# Fitting a minibinder to the face of a four-helix bundle

The binder covered a helical face of a bacterial four-helix bundle protein, where tyrosine and tryptophan rings lay among acidic and polar side chains. All structures and binding outcomes here came from computation, not experiment.

Target sequence, possibly one domain of the protein: MDKWIIGLMENIDAIDITNNGRGGKMTEYTRRRNKNRGYMTLRVWHKAIDLYKLVCKIVYADNKIEFKLRAQIADAAQSISSNISEGYSRRSINEYIQHVYISLGSLSETLSRAIAFKAAGQISEEQFEQLDVLHYEVENHAWRLLESLEKKRDEGTWVTRASDDMEKYHPKEDPTIQKSINRPIQ

Starting binder: MTRAERYRELAERMARHVEENLDTPSGQEFLARLERKARGSSFEPFVRALARFLRRSGNSALARRLLR

Structure prediction before any mutation:
Amino acid sequence: MDKWIIGLMENIDAIDITNNGRGGKMTEYTRRRNKNRGYMTLRVWHKAIDLYKLVCKIVYADNKIEFKLRAQIADAAQSISSNISEGYSRRSINEYIQHVYISLGSLSETLSRAIAFKAAGQISEEQFEQLDVLHYEVENHAWRLLESLEKKRDEGTWVTRASDDMEKYHPKEDPTIQKSINRPIQ
Amino acid sequence: MTRAERYRELAERMARHVEENLDTPSGQEFLARLERKARGSSFEPFVRALARFLRRSGNSALARRLLR
Repeated sequence: MDKWIIGLMENIDAIDITNNGRGGKMTEYTRRRNKNRGYMTLRVWHKAIDLYKLVCKIVYADNKIEFKLRAQIADAAQSISSNISEGYSRRSINEYIQHVYISLGSLSETLSRAIAFKAAGQISEEQFEQLDVLHYEVENHAWRLLESLEKKRDEGTWVTRASDDMEKYHPKEDPTIQKSINRPIQ
Repeated sequence: MTRAERYRELAERMARHVEENLDTPSGQEFLARLERKARGSSFEPFVRALARFLRRSGNSALARRLLR
């Protein structure tokens, strides 16, 4: 039995269990709040975390994927959310846009690696379909974030960090309540 | 828009962003990150589309850096 796969699954469950505060996804992961954590209001950030969880569930299951290749797709999936949060913290809208471009590149890499695993018979058609549906949702959210930022840059109306209300996470719209503690913050 | 068309559009936007910001430290860092990603990861059709757009716009040296 693979201890780090079990540990990863337990950590995901523990995060869900320990998120007992109120106010939605920000309370699911941490009880501390400040303006530097505003990326946790972004729908794309939450969906990217969900995608990372699903990728890990699929590729660390009992299959024939080489250990290095499992780590590579997991790293690509994690980079989606990490670049969004890093970009959010930048003061320059161009730097924020650049990080969103990197997130979209990591989305492409994640999908490409998943296609290869399916083509090699290392994940099932059902596993790939679950991943592809969620991946497509994250893609749509990331694209909308990019469009919003580029519009604000072109109009000269950018206001830092908390100004992108159209991209904010709304727990009531997230059907994966489970575990959840889907209490809205907003 | 189809998914393939979306990635083509993204590659075009990224190429334009690179062209517009080459003379800034931020733009140089962005290009370096793209280069590391292409070199350190498996092949990505997205990065190749970006390189093709850069070559078409007269930035062939830049395109070659992305694919090295």

The binder had 68 residues, and every target residue named below has a higher number. In each round, a script made substitutions in the best design so far, called the reference, and the variant was compared with it.

## The contact face of binder helices 1 and 2

Round 1 combined R6S, N21W and F30L. In helix 1, R6 had formed a salt bridge with the target's E139, hydrogen-bonded to N140 and leaned on W143, while N21 had hydrogen-bonded to N94. In helix 2, F30 had rested against Q98, Y101 and I102. By the score, the variant was far inferior, and it could not be placed reliably on the target. Serine lacks arginine's reach and charge, and leucine covers less surface than phenylalanine, but no single cause could be separated out.

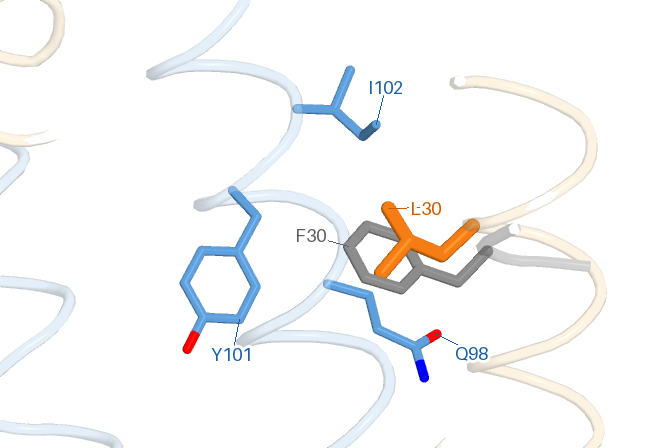
F30L overlaid on the reference pose near Q98, Y101 and I102, with the old side chain gray, the new one orange and target residues blue. Dashes in these pictures mark polar contacts in a single prediction; the text goes by what most predictions agree on, which may be fewer bonds.

Round 2 paired N21H with S26W. The binder's N21 and S26 had made hydrogen bonds to the target's N94 and Q98, respectively. The pair proved far inferior by the score, leaving the binding position uncertain. Rings may have been too bulky where small polar groups had met the target's amides.

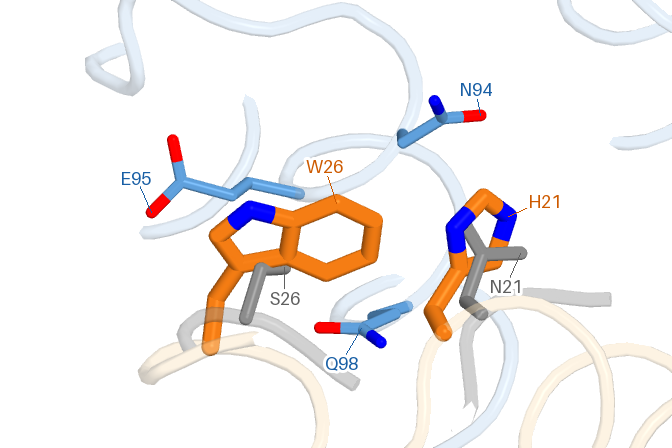
S26W and N21H beside the target's N94, E95 and Q98.

R3F, R13L and E44D made up round 3. R3 had bridged to the target's D132 and E139, hydrogen-bonded to H135 and touched Y136. R13 had lain against Y101 and W143 while pairing with E150, and E44, in helix 3, had sat against the similarly charged E109. The score judged this variant inferior. No dependable complex emerged, plausibly because two positive charges had been removed opposite an acidic surface, while aspartate kept the negative charge at position 44.

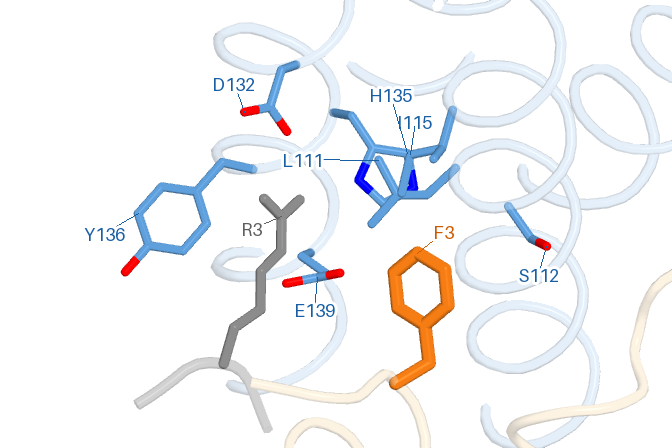
R3F overlaid on the reference pose, with target residues including D132, H135, Y136 and E139.

In round 4 came L10M and R13H. L10 had nestled against the target's L104 and W143, next to R13 and its contacts with Y101, W143 and E150. The result was far inferior by the score, with no trustworthy placement. Histidine, short and mostly neutral, probably could not both cover the rings and pair with E150, although the more flexible methionine may also have contributed.

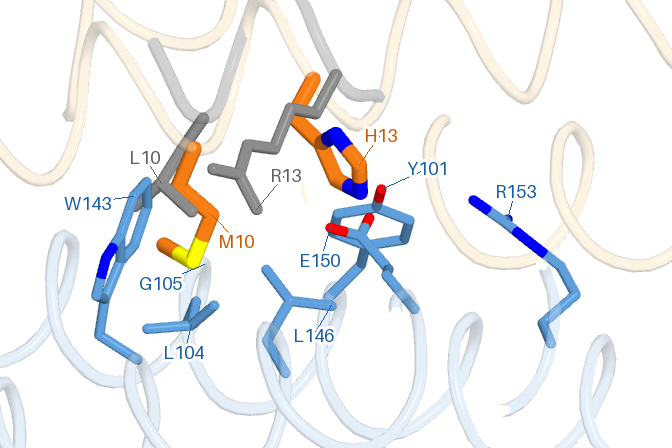
R13H and L10M overlaid on the reference pose, with target residues including Y101, L104, W143 and E150.

## Around the target's W143, E109 and Y101

Round 5 tested E9A alone, in helix 1, where the glutamate had touched the target's W143. Variant and reference were about level by the score, so the starting design stayed in place. A9 only grazed W143, and the binder's K37 picked up a contact with I102. The glutamate apparently contributed little.

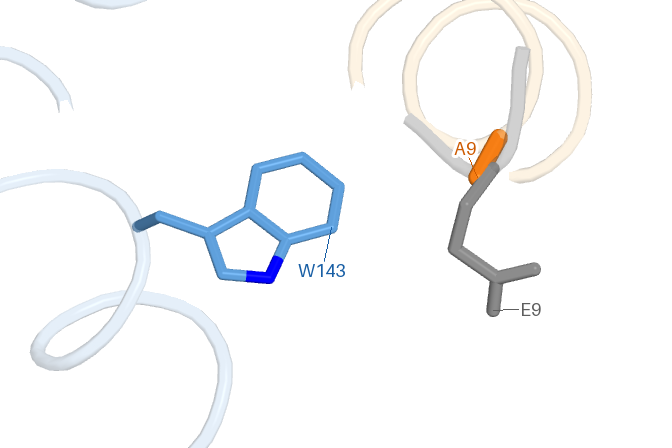
E9A next to the target's W143.

Round 6 brought together L10Y, K37R and F46L. L10 had contacted the target's L104 and W143, K37 in helix 2 had hydrogen-bonded to S106 and paired with E109, and F46 in helix 3 had covered G105 and S108. This combination scored as far inferior, and its position on the target was unresolved. Tyrosine may have crowded the space that leucine filled, but the other two changes could not be excluded.

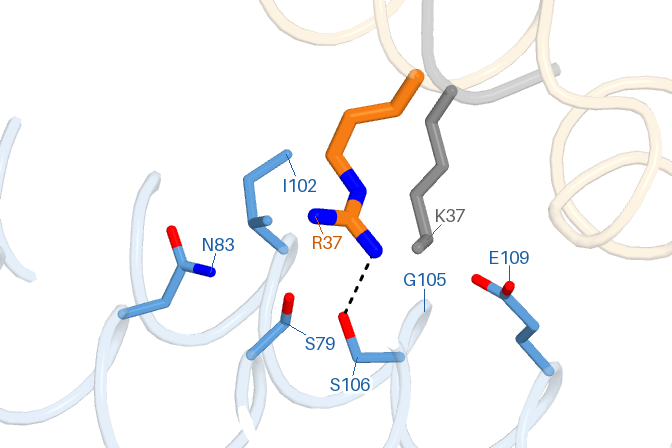
K37R with target residues including I102, G105, S106 and E109.

The substitutions in round 7 were R13Y and K37H. Both old residues had formed salt bridges with the target, R13 to E150 beside Y101 and W143, and K37 to E109 beside S106. The score put the variant far below the reference. Without a credible complex, the lost charges were only a likely explanation, though all three replacements of R13 had removed its charge and all had appeared in inferior variants.

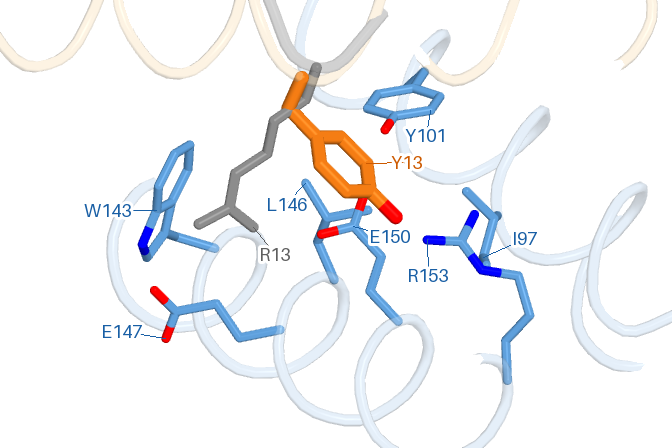
R13Y overlaid on the reference pose, with target residues including Y101, W143 and E150.

Round 8 joined A4R to M14L, both in helix 1. A4 had made no lasting contact with the target, whereas M14 had lain against Y101. The outcome was far inferior by the score, and the binder found no well-defined position. Branched leucine may have fitted beside Y101 less easily than an unbranched chain, though the added arginine confounded that reading.

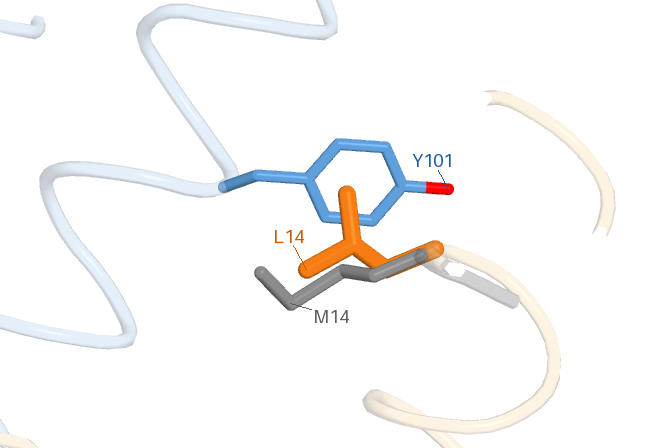
M14L overlaid on the reference pose beside the target's Y101.

M14W and S41A followed in round 9. M14 had contacted the target's Y101, and S41, in a loop, had just brushed E109 and R113. By the score, these changes gave a far inferior design. Its placement was unreliable, perhaps because a rigid indole was too large for the space beside Y101; the loop change was not tested alone.

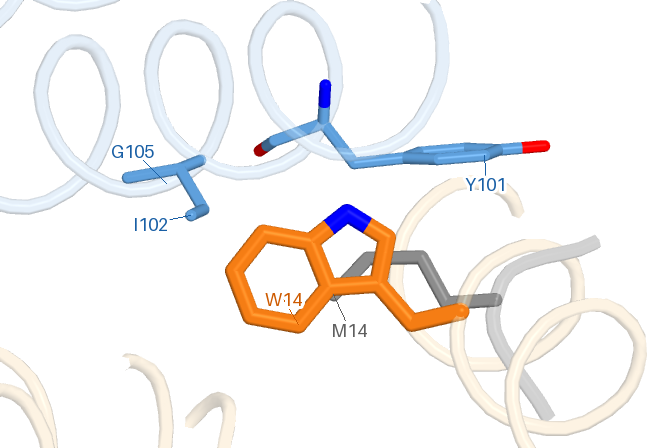
M14W near the target's Y101, I102 and G105.

## The aromatic patch and positions behind the interface

Round 10 combined E9A with V47I. E9 had touched the target's W143, while V47, in helix 3, had no consistent target contact. The variant was superior by the score and became the reference, carrying both substitutions forward. A9 lay against W143, and I47 still made no regular contact. The binder's R33 gained a hydrogen bond to N83, while L34 lost I102, and K37 lost its bonds to S106 and E109. Since E9A alone had been neutral, the gain pointed to V47I, at least alongside A9. Its extra carbon may have improved the binder's internal packing.

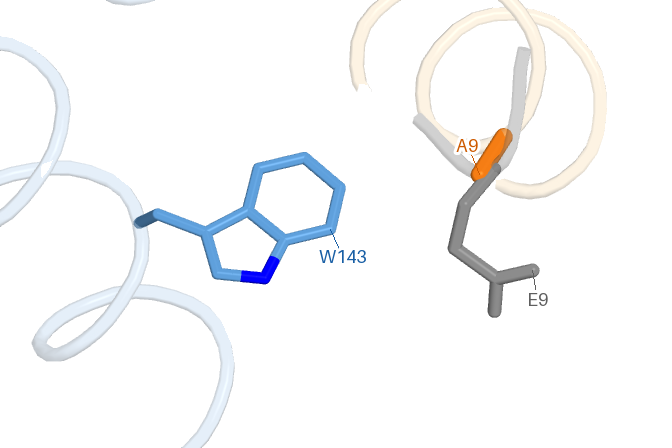
E9A and the neighbouring target residue W143.

Round 11 made the single substitution M14E, at the methionine that had rested on the target's Y101. The score rated it superior, and E14 passed into the reference. The glutamate kept the Y101 contact and formed a salt bridge with R153, despite lying near the negative E150. The binder also shifted: R3 and Y7 reached W143, R3 left D132 and Y136, and R6 exchanged E139 for E147. An unbranched chain ending in a charge may have suited both Y101 and R153, though the shift made the cause hard to locate.

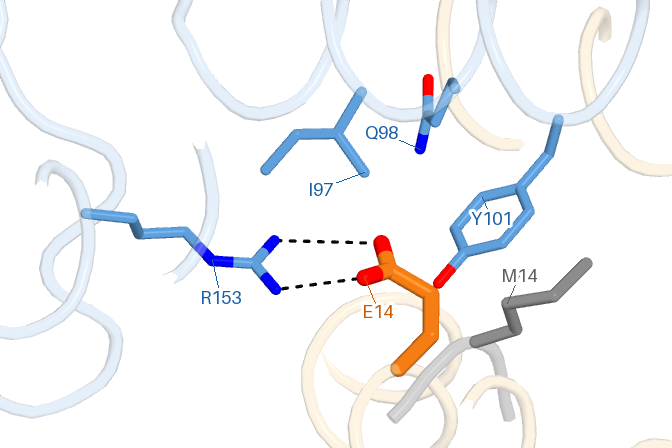
M14E with the old binder overlaid on the new pose, near the target's I97, Q98, Y101 and R153.

In round 12, S60D altered a helix 4 serine that had not regularly touched the target. The design came out far inferior by the score and could not be positioned with confidence. Direct contacts offered no explanation; added negative charge against an acidic target was one possibility.

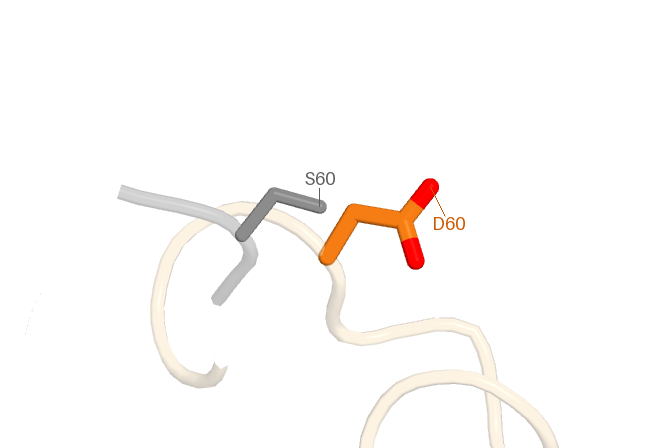
S60D overlaid on the reference pose, with no target residue close enough to draw.

Round 13 reversed a charge in helix 3 with R52E. This arginine had also lacked a persistent target contact. On the score, the variant was far inferior, and its binding position was undetermined. The contacts did not account for this, although a change in the binder's overall charge or internal interactions might have.

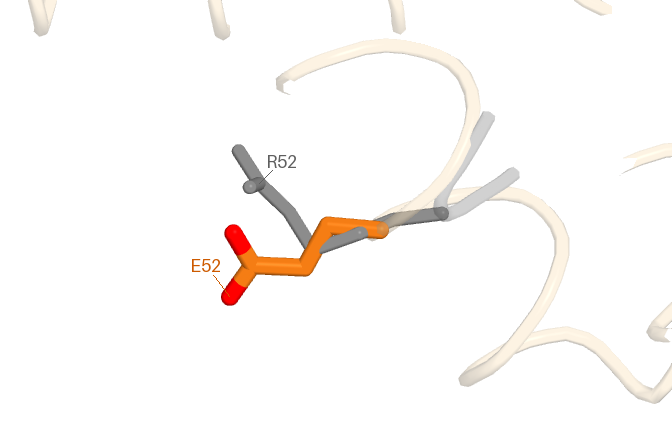
R52E overlaid on the reference pose, with no target residue within drawing range.

## The target's Y101 and the polar rim

Round 14 combined E14M, F46L and R52E. E14 had touched the target's Y101 and paired with R153 near E150, F46 had by then come to rest on Y101, and R52 had no regular target partner. This set was superior by the score, and all three entered the reference. M14 kept the Y101 contact, L46 only skimmed G105, and E52 made no lasting contact. The binder shifted again: R3 regained D132 and touched L111, R6 returned from E147 to E139, and R3 and Y7 left W143.

No one substitution could take the credit. R52E alone had been far inferior, so its effect evidently depended on its companions. Removing the negative charge at position 14 may have offset part of the charge change at 52.

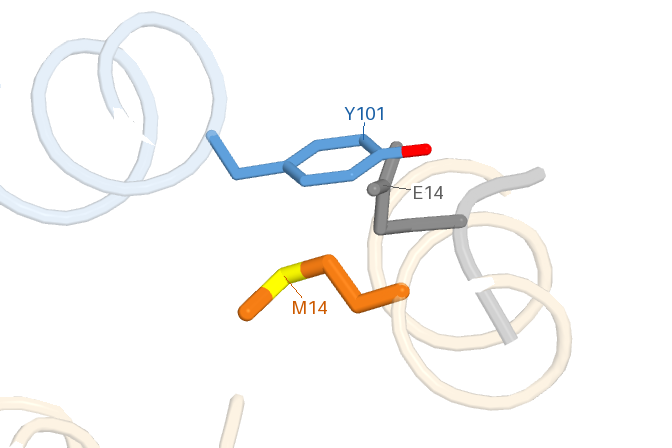
E14M with the old binder overlaid on the new pose, beside the target's Y101.

M14L, V18A and N21H were made in helix 1 for round 15. M14 had lain against the target's Y101, V18 had no consistent target contact, and N21 had hydrogen-bonded to N94. The score marked the variant as far inferior, and no reliable complex was obtained. M14L and N21H had each appeared in an inferior variant before, but never alone, and the smaller alanine could also have loosened the binder's own packing.

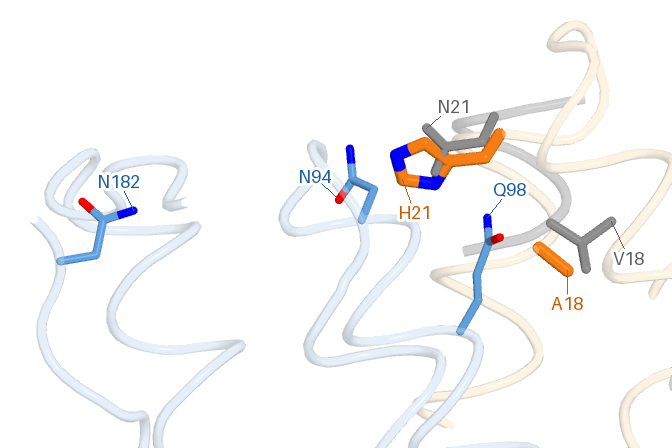
N21H and V18A with the target's N94, Q98 and N182.

Round 16 paired D23P with R33H. D23, in a loop, had not regularly met the target, while R33, in helix 2, had hydrogen-bonded to N83 and touched I102. The pair was far inferior by the score. H33 retained the I102 contact but lost the bond to N83, and P23 still had no steady partner. Histidine was probably too short to reach N83, though proline may also have constrained the loop.

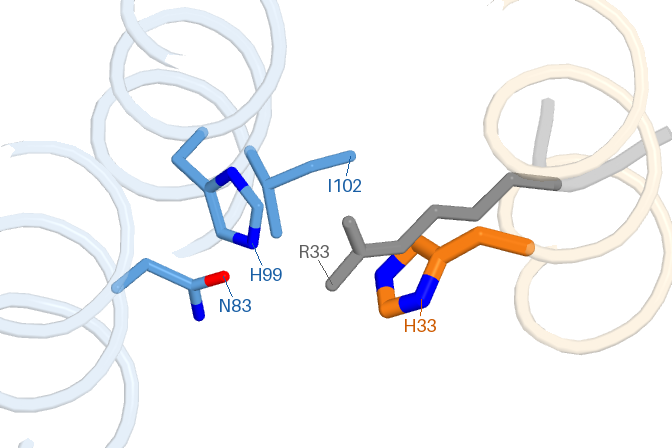
R33H near the target's N83, H99 and I102.

## The interface as a whole

The best design overall came from round 14 and differed from the start by E9A, F46L, V47I and R52E. It was far superior to the start by the score, with a confidently predicted interface.

Final binder: MTRAERYRALAERMARHVEENLDTPSGQEFLARLERKARGSSFEPLIRALAEFLRRSGNSALARRLLR

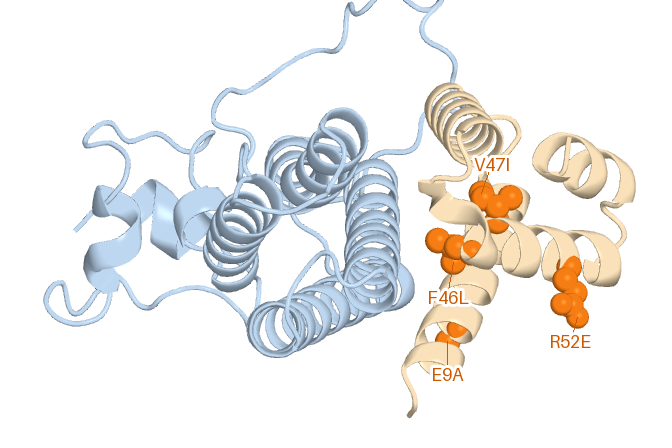
The whole final complex, with the target pale blue, the binder pale orange and side chains that differ from the start as orange spheres.

The predictions favored a nonpolar centre over the target's Y101, I102, L104 and W143, supplied by the binder's L10, M14, F30 and F43, with Y7 against S108. Around it they favored long, positive side chains: R3 for D132 and E139, R6 for E139 and N140, and R13 for E150, the latter two also lying against W143. At the polar rim, the binder's H17 hydrogen-bonded to Q98, N21 to N94 and R33 to N83.

Position 14 did best with an unbranched side chain, methionine or glutamate depending on the background, and alanine sufficed at 9. Most losing substitutions came in groups, so the cautions are provisional. The predictions argued against replacing the interface arginines, or putting rings at binder positions 10, 14, 21 and 26. They also disfavored adding negative charge alone at 52 or 60, a sign that residues away from the target could still affect predicted binding.